# Designing a minibinder against gluconokinase

The target is gluconokinase from Acytosteliales.

Target sequence: MSTEEPSIQSSVTTCHCVVVMGVSGSGKSVVGYSLSTLLRCKFIDGDDLHPRANILKMASGQPLNDDDRLPWLIRLNDVAFSLSHKNERGVLVCSALKRRYRDILRKDNPGIMFIYLKGSFEVILERLQARSGHFMPSSLLTSQFQALEEPSESEEPDVLHVNIDTGSVEEVSKLCYQMLYQRNF

Starting binder sequence: QELTPEEIFARGEMLMEMDEELADMLDILKEAAKNGDEEAKEAYKEFKKFYKKFNKFSAKFLKKYYKNQ

Folding the sequences together gives this model.
Amino acid sequence: MSTEEPSIQSSVTTCHCVVVMGVSGSGKSVVGYSLSTLLRCKFIDGDDLHPRANILKMASGQPLNDDDRLPWLIRLNDVAFSLSHKNERGVLVCSALKRRYRDILRKDNPGIMFIYLKGSFEVILERLQARSGHFMPSSLLTSQFQALEEPSESEEPDVLHVNIDTGSVEEVSKLCYQMLYQRNF
Amino acid sequence: QELTPEEIFARGEMLMEMDEELADMLDILKEAAKNGDEEAKEAYKEFKKFYKKFNKFSAKFLKKYYKNQ
Repeated sequence: MSTEEPSIQSSVTTCHCVVVMGVSGSGKSVVGYSLSTLLRCKFIDGDDLHPRANILKMASGQPLNDDDRLPWLIRLNDVAFSLSHKNERGVLVCSALKRRYRDILRKDNPGIMFIYLKGSFEVILERLQARSGHFMPSSLLTSQFQALEEPSESEEPDVLHVNIDTGSVEEVSKLCYQMLYQRNF
Repeated sequence: QELTPEEIFARGEMLMEMDEELADMLDILKEAAKNGDEEAKEAYKEFKKFYKKFNKFSAKFLKKYYKNQ
């Protein structure tokens, strides 16, 4: 429980890091960047933090498994920890599709929150196909949705759900800002 | 060497994720340039050239291995 007043068991936790998550095509980076400007805080793209071994594996066309992702997720956890230790705020972009990945980011980071950019398959597919010149196989997006372990409000109350189907980047980003403000970000 | 079906699919996923990141960065740079950021204006031009080359490579790969989907 996050409050502005201290408690016996733990100090009041302030949110120092929000992770913008979602499938490919949901607009994580552009919304995350816009949000960081509204919050006047750092913008951090998690994909820039992949270790060399992962970069080489992806470049060779080999899939990353959960063991490959662990060192990467630990680096992202360290970024969130550093923000908290320095009393700085940041927006971190990471797909974070599986509960296990989100739990790795949470470890020792009680001030972390997530924004899940939720979009329908149809809207996201249309976005992806427009960018790639109309040849983006739907099976690639299907695999993203199949990998997604959608966070539930009851089991992951630190995840804010934001629907992207009808909103502009500006409108979605302002909603994210308002929801975070209500949570003392 | 010939790519396995698993490798083909993994590369397709990587290309989709890279496409999102590059397109989103271009959108960020375009917006900053509209607001008068001269460094963003120049970066936008260079990233757009790179994105065109990436898109040609990505489309060629996807058409070769996914043309019946």

All structures and binding outcomes here are computed predictions, and none has been measured.

## 1. Y51E

The starting design is our first parent, the design to beat, and it has no reliable pose on the target. If it carried Y51E in helix 2, would its predicted binding get stronger?

Result: No, it would stay about the same. Trading the ring for an acid leaves the pose uncertain, so the parent stays.

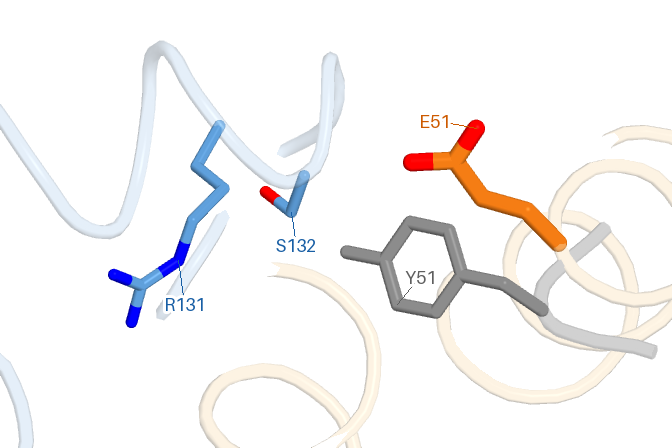
Y51E near target R131 and S132, with the old side chain gray, the new one orange and target residues blue. Throughout, dashed lines are the polar contacts of just the one model drawn; the text counts only contacts that most of the models share.

## 2. A10M and E20R

Both mutations lie in helix 1, where no contacts can yet be assigned. Do a bulkier residue 10 and a reversed charge at 20 reduce predicted binding?

Result: Yes, they reduce it, and both are dropped. With the pose still unresolved, no contacts explain the loss.

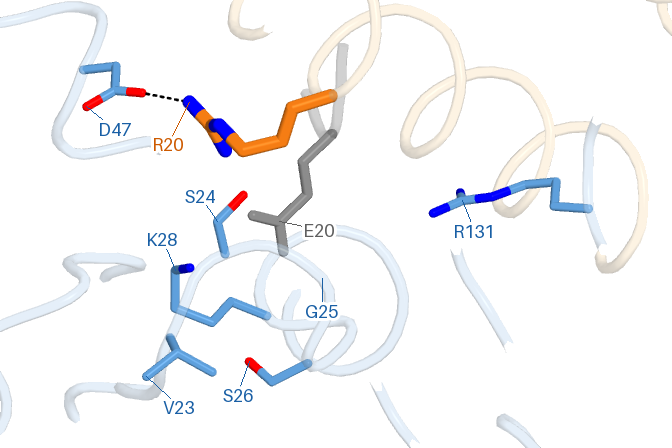
E20R near target S24, G25, K28, D47 and R131.

## 3. M14Y and E20D

This variant adds a ring and shortens an acid in helix 1 of the same unplaced parent. Is it a weaker or stronger predicted partner for the target?

Result: Stronger, it appears, and it becomes the parent. A credible pose emerges, with Y14 against target M58. D20 rests on target S24, hydrogen-bonds to the G25 backbone and forms a salt bridge with R131. A short acid plausibly suits this meeting of backbone and positive charge, though either mutation could drive the gain.

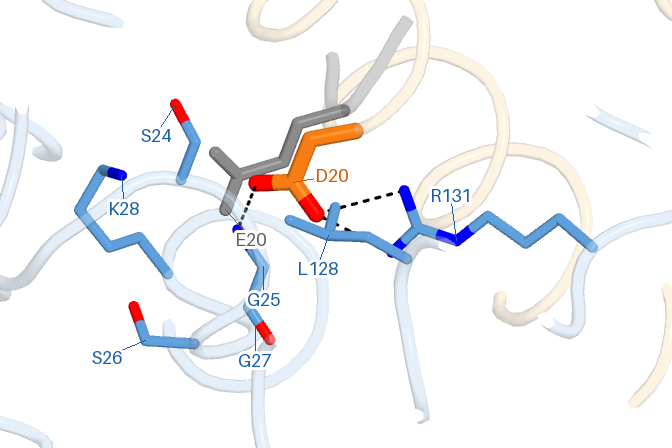
E20D beside target S24, G25 and R131.

## 4. D27E and L62F

Binder D27, in helix 1, grazes target V30, while L62, in helix 2, lies against target F135 and P137. Would the binder be expected to bind better or worse after D27E and L62F?

Result: Better, and both carry forward. E27 settles onto target V30, and F62 spreads across H134, M136, P137 and L140. Binder D24 also gains a salt bridge to target R131. The ring probably covers this largely nonpolar patch more fully than leucine, but its contribution is not isolated.

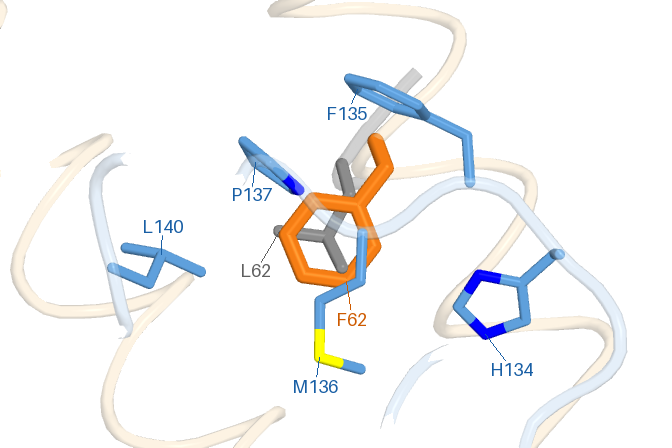
L62F with target H134, F135, M136, P137 and L140.

## 5. E7H and M16D

In helix 1, E7 only brushes target G61, whereas M16 nestles among target S24, L128, M136, L140 and Q144. After E7H and M16D, does the modelled binder bind more or less avidly?

Result: Far less avidly, it seems, so the parent stays. The binder no longer finds a dependable pose. Putting a charge into methionine's greasy pocket is the likelier cause, although E7H may contribute.

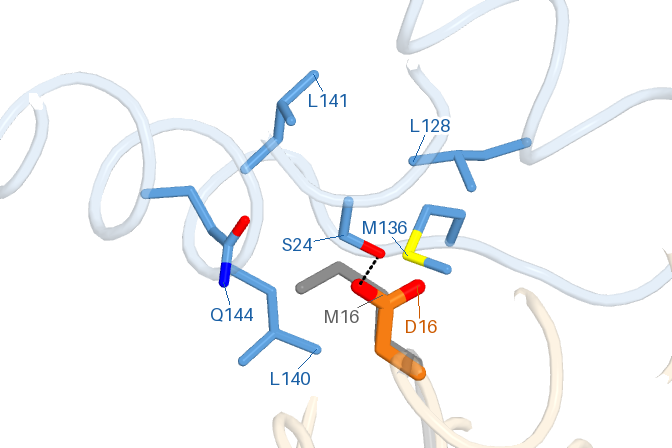
M16D among target S24, L128, M136, L140 and Q144.

## 6. E21R and E27D

Binder E21, in helix 1, touches target D47 and sits close to the like charges of D45 and D47. E27 rests on target V30. With E21R and E27D, would predicted binding get stronger?

Result: No, it would stay about the same, and neither is kept. R21 forms salt bridges with target D45, D47 and D48, while D27 hardly reaches V30. The effects might cancel, or both might be small.

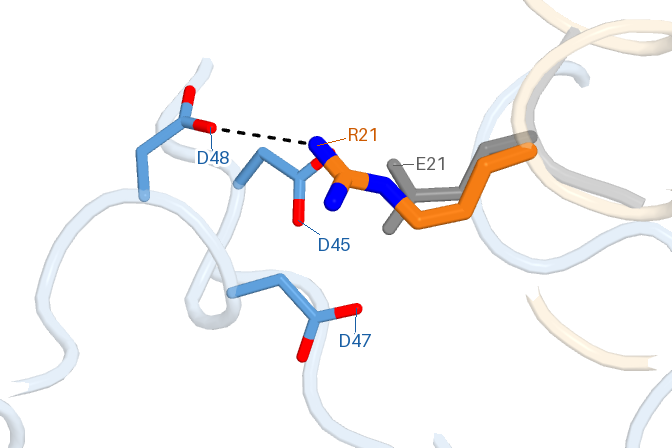
E21R facing target D45, D47 and D48.

## 7. E21R and I28L

Binder E21 still faces the target's acids, and I28, further along helix 1, contacts target V30 and Y33. Does pairing E21R with I28L reduce predicted binding?

Result: No, binding holds, and the parent is unchanged. R21 pairs with target D47, and L28 keeps isoleucine's partners, though binder F62 loses touch with target H134. Arginine again brings no net gain, perhaps because exposed salt bridges barely repay the cost of displacing water.

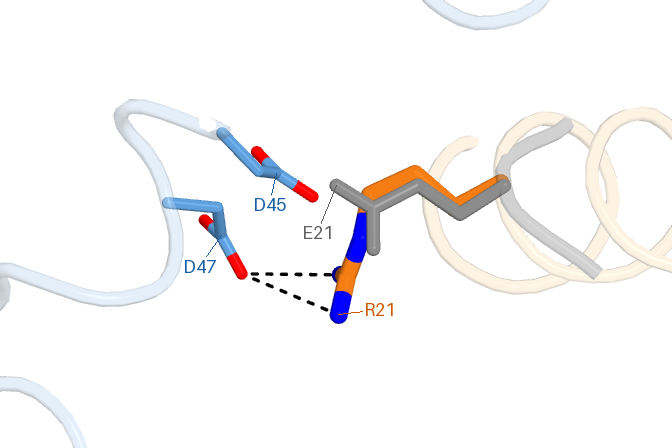
E21R beside target D45 and D47.

## 8. D24Q

Binder D24, in helix 1, lies on target S29 and V30, hydrogen-bonds to their backbone and forms a salt bridge with R131. Is the D24Q variant a weaker or stronger predicted partner?

Result: Stronger, it appears, and it is the new parent. Q24 gives up the salt bridge but extends its packing to target G27 and its backbone hydrogen bonds to K28. The longer, neutral amide probably fits this stretch of backbone better.

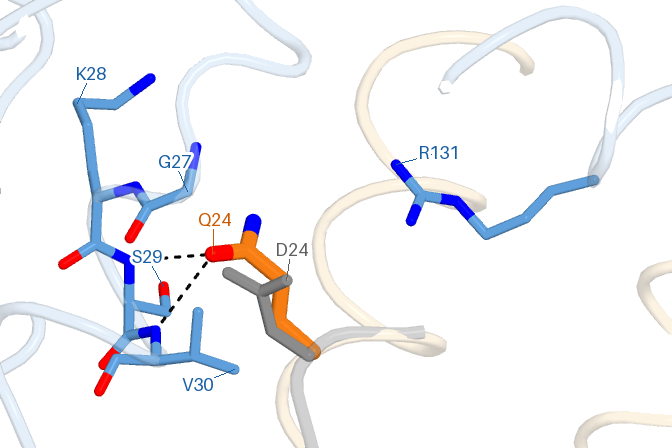
D24Q with target G27, K28, S29, V30 and R131.

## 9. K63G

Binder K63, in helix 2, leans on target F135. Would the binder be expected to bind better or worse after K63G?

Result: Worse, apparently, so lysine stays. G63 makes no lasting contact with the target. Glycine removes the carbon chain that met the ring, and it may also loosen the helix next to binder F62.

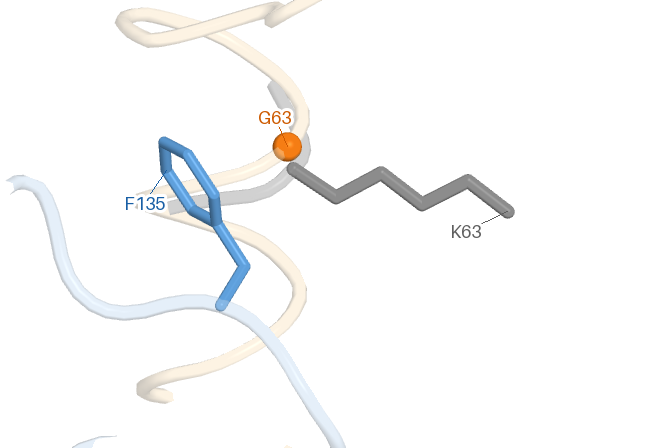
K63G beside target F135.

## 10. E17S and E21M

In helix 1, E17 hydrogen-bonds to target Q144, and E21 now hydrogen-bonds to target S29 while remaining near D45 and D47. After E17S and E21M, does the modelled binder bind more or less avidly?

Result: Much less avidly, it seems, and both are discarded. Neither new residue keeps a steady hold on the target. Serine is probably too short to reach Q144, and methionine cannot replace the polar link to S29. The earlier tolerance of arginine at 21 casts some suspicion on E17S, but the two are not separated.

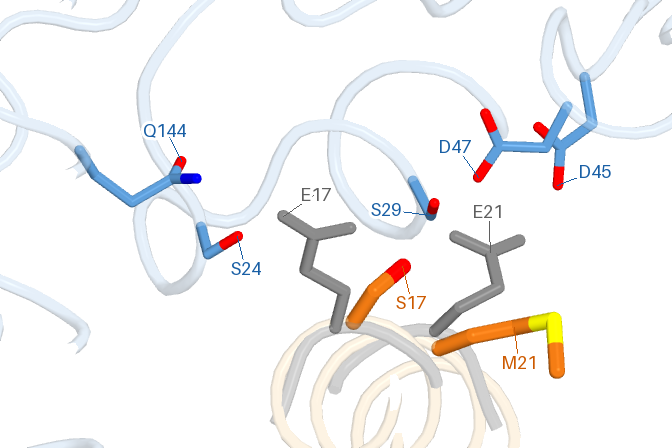
E17S and E21M near target S29, D45, D47 and Q144.

## 11. A59Q

Binder A59, in helix 2, makes only glancing contact with target S132. If the binder carried A59Q, would its predicted binding get stronger?

Result: No, it would be about the same, so alanine remains. Q59 meets target H134 and hydrogen-bonds to the F135 backbone, while binder M16 slips off target L128. That loss may offset the new contacts.

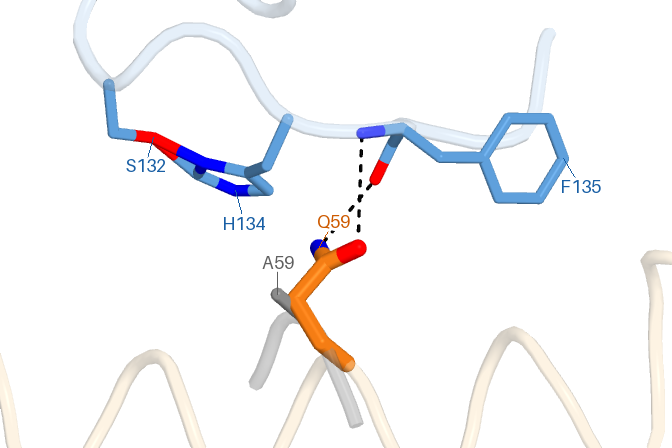
A59Q with target S132, H134 and F135.

## 12. Y14F

Binder Y14, in helix 1, sits against target M58. Does removing its hydroxyl with Y14F reduce predicted binding?

Result: No, binding holds, and the parent keeps tyrosine. F14 still covers target M58 and also touches G61, suggesting that the hydroxyl is dispensable.

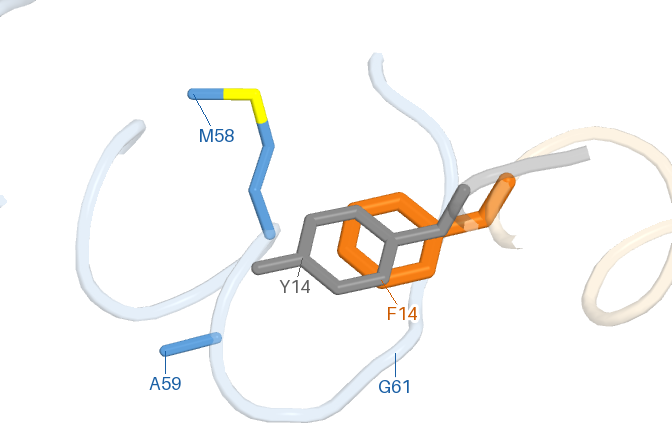
Y14F beside target M58, A59 and G61.

## 13. E13D

Binder E13, in helix 1, hydrogen-bonds to target S143. Is the shorter E13D variant a weaker or stronger predicted partner?

Result: Apparently neither, and E13 is retained. D13 loses the hydrogen bond and only skims target L140 and Q144. That bond seems inessential, though a new one between binder S58 and target H134 may compensate.

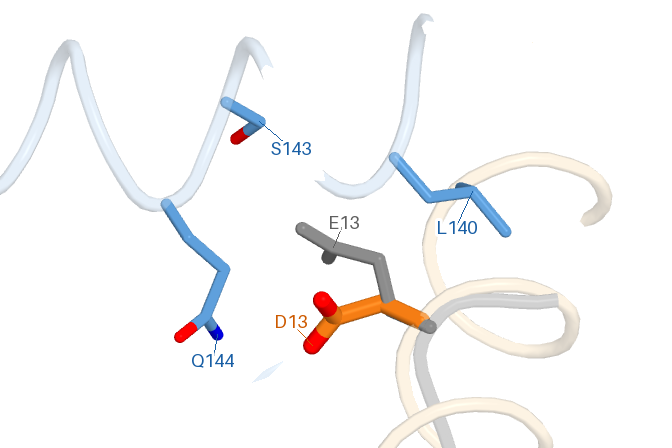
E13D near target L140, S143 and Q144.

## 14. Y66F

Binder Y66, in the loop after helix 2, rests on target P137. Would the binder be expected to bind better or worse after Y66F?

Result: Better, making this variant the parent. F66 keeps target P137 and adds L140, while binder N55 gains a hydrogen bond to target H134. Without its hydroxyl, the ring probably settles more easily onto these nonpolar side chains.

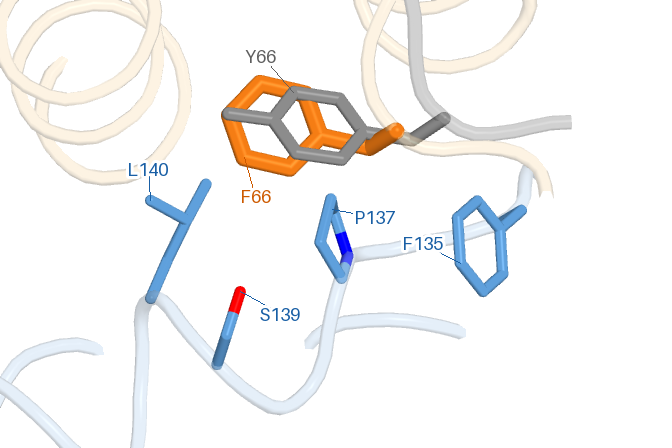
Y66F with target F135, P137, S139 and L140.

## 15. E13M

Binder E13 still hydrogen-bonds to target S143. After E13M, does the modelled binder bind more or less avidly?

Result: Far less avidly, it seems, and the mutation is rejected. The pose becomes unreliable. Since aspartate was tolerated without that hydrogen bond, the position may need an acidic or at least polar side chain more than the bond itself.

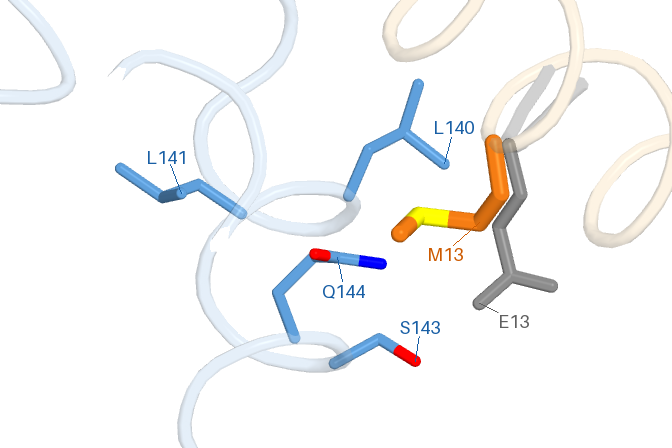
E13M, laid onto the parent's pose, near target L140, L141, S143 and Q144.

## 16. Y51H

Binder Y51, in helix 2, lightly touches target R131 and S132. With Y51H, would predicted binding get stronger?

Result: No, it would stay about the same, as does the parent. H51 has no persistent target contact. Together with Y51E, this suggests that the position is peripheral.

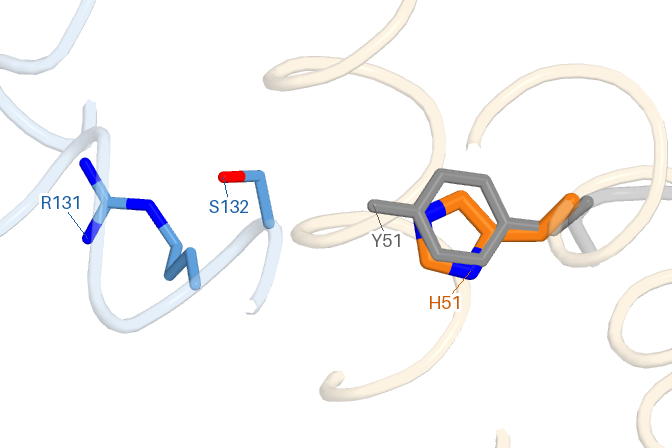
Y51H near target R131 and S132.

## 17. Q24G

Binder Q24 now contacts target G27, S29, V30 and R131, with hydrogen bonds to the S29 and V30 backbone. Does Q24G reduce predicted binding?

Result: Yes, it reduces it, so glutamine stays. G24 scarcely touches target S29, and binder M16 and D20 both lose target L128. Aspartate and glutamine each bonded to the target backbone here, and glycine likely suffers for lacking that anchor.

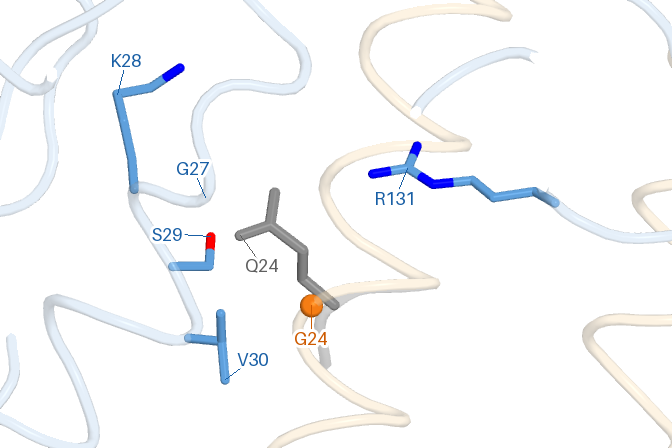
Q24G with target G27, K28, S29, V30 and R131.

## 18. E31M

Binder E31, in helix 1, has no stable contact with the target. Is the E31M variant a weaker or stronger predicted partner?

Result: Stronger, it appears, and the mutation is kept. M31 lies against target Y33, and binder I28 gains contacts with target S29 and F43. A flexible, nonpolar side chain probably suits the aromatic ring better than an acid, extending the interface along the helix.

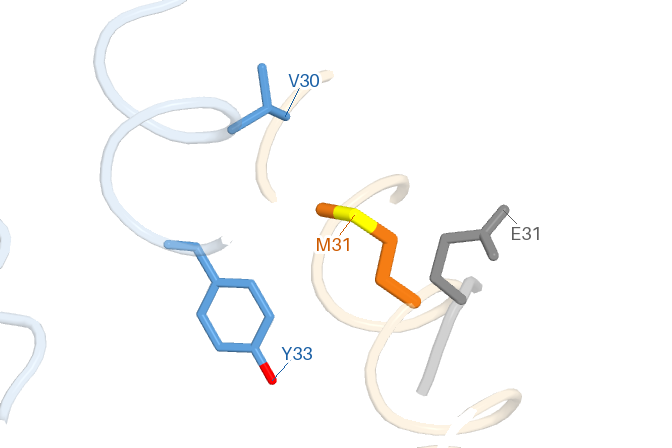
E31M beside target V30 and Y33.

## What this target wants from a binder

The best design overall is variant 18, carrying M14Y, E20D, D24Q, D27E, E31M, L62F and Y66F. It has a confidently modelled interface and is predicted to bind far better than the start.

Final binder sequence: QELTPEEIFARGEYLMEMDDELAQMLEILKMAAKNGDEEAKEAYKEFKKFYKKFNKFSAKFFKKYFKNQ

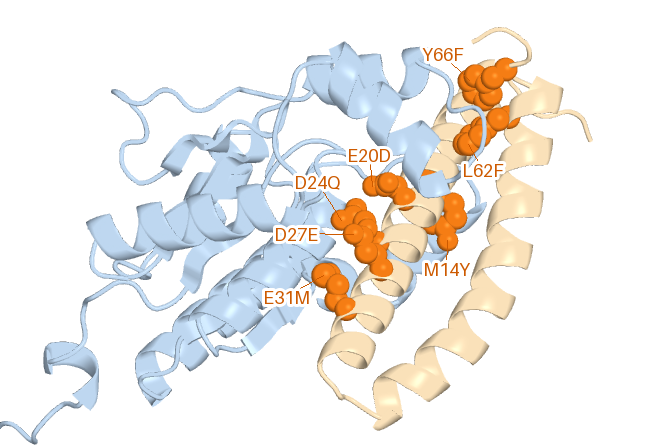
The final complex, with the target pale blue, the binder pale orange and the side chains that differ from the start as orange spheres.

In the middle of helix 1, the predictions favor polar side chains that reach the target's backbone: a short acid at binder position 20, by target G25 and R131, and glutamine at 24, by target S29 and V30. They also favor an acid at 13, and keeping binder E17 and E21, which bond to target Q144 and S29.

Around these, the predictions favor nonpolar packing. Binder M16 sits among target L128, M136 and L140, while F62 and F66 cover target P137 and L140. Either tyrosine or phenylalanine serves at 14, against target M58. Binder I28 and M31 cover target Y33, with leucine apparently acceptable at 28.

The predictions argue against glycine at binder position 24 or 63 and methionine at 13. They also disfavor the pairs A10M with E20R, E7H with M16D, and E17S with E21M, where the blame cannot be firmly divided. Extra polar contacts alone are no guarantee, since neither arginine at 21 nor glutamine at 59 brings a predicted gain.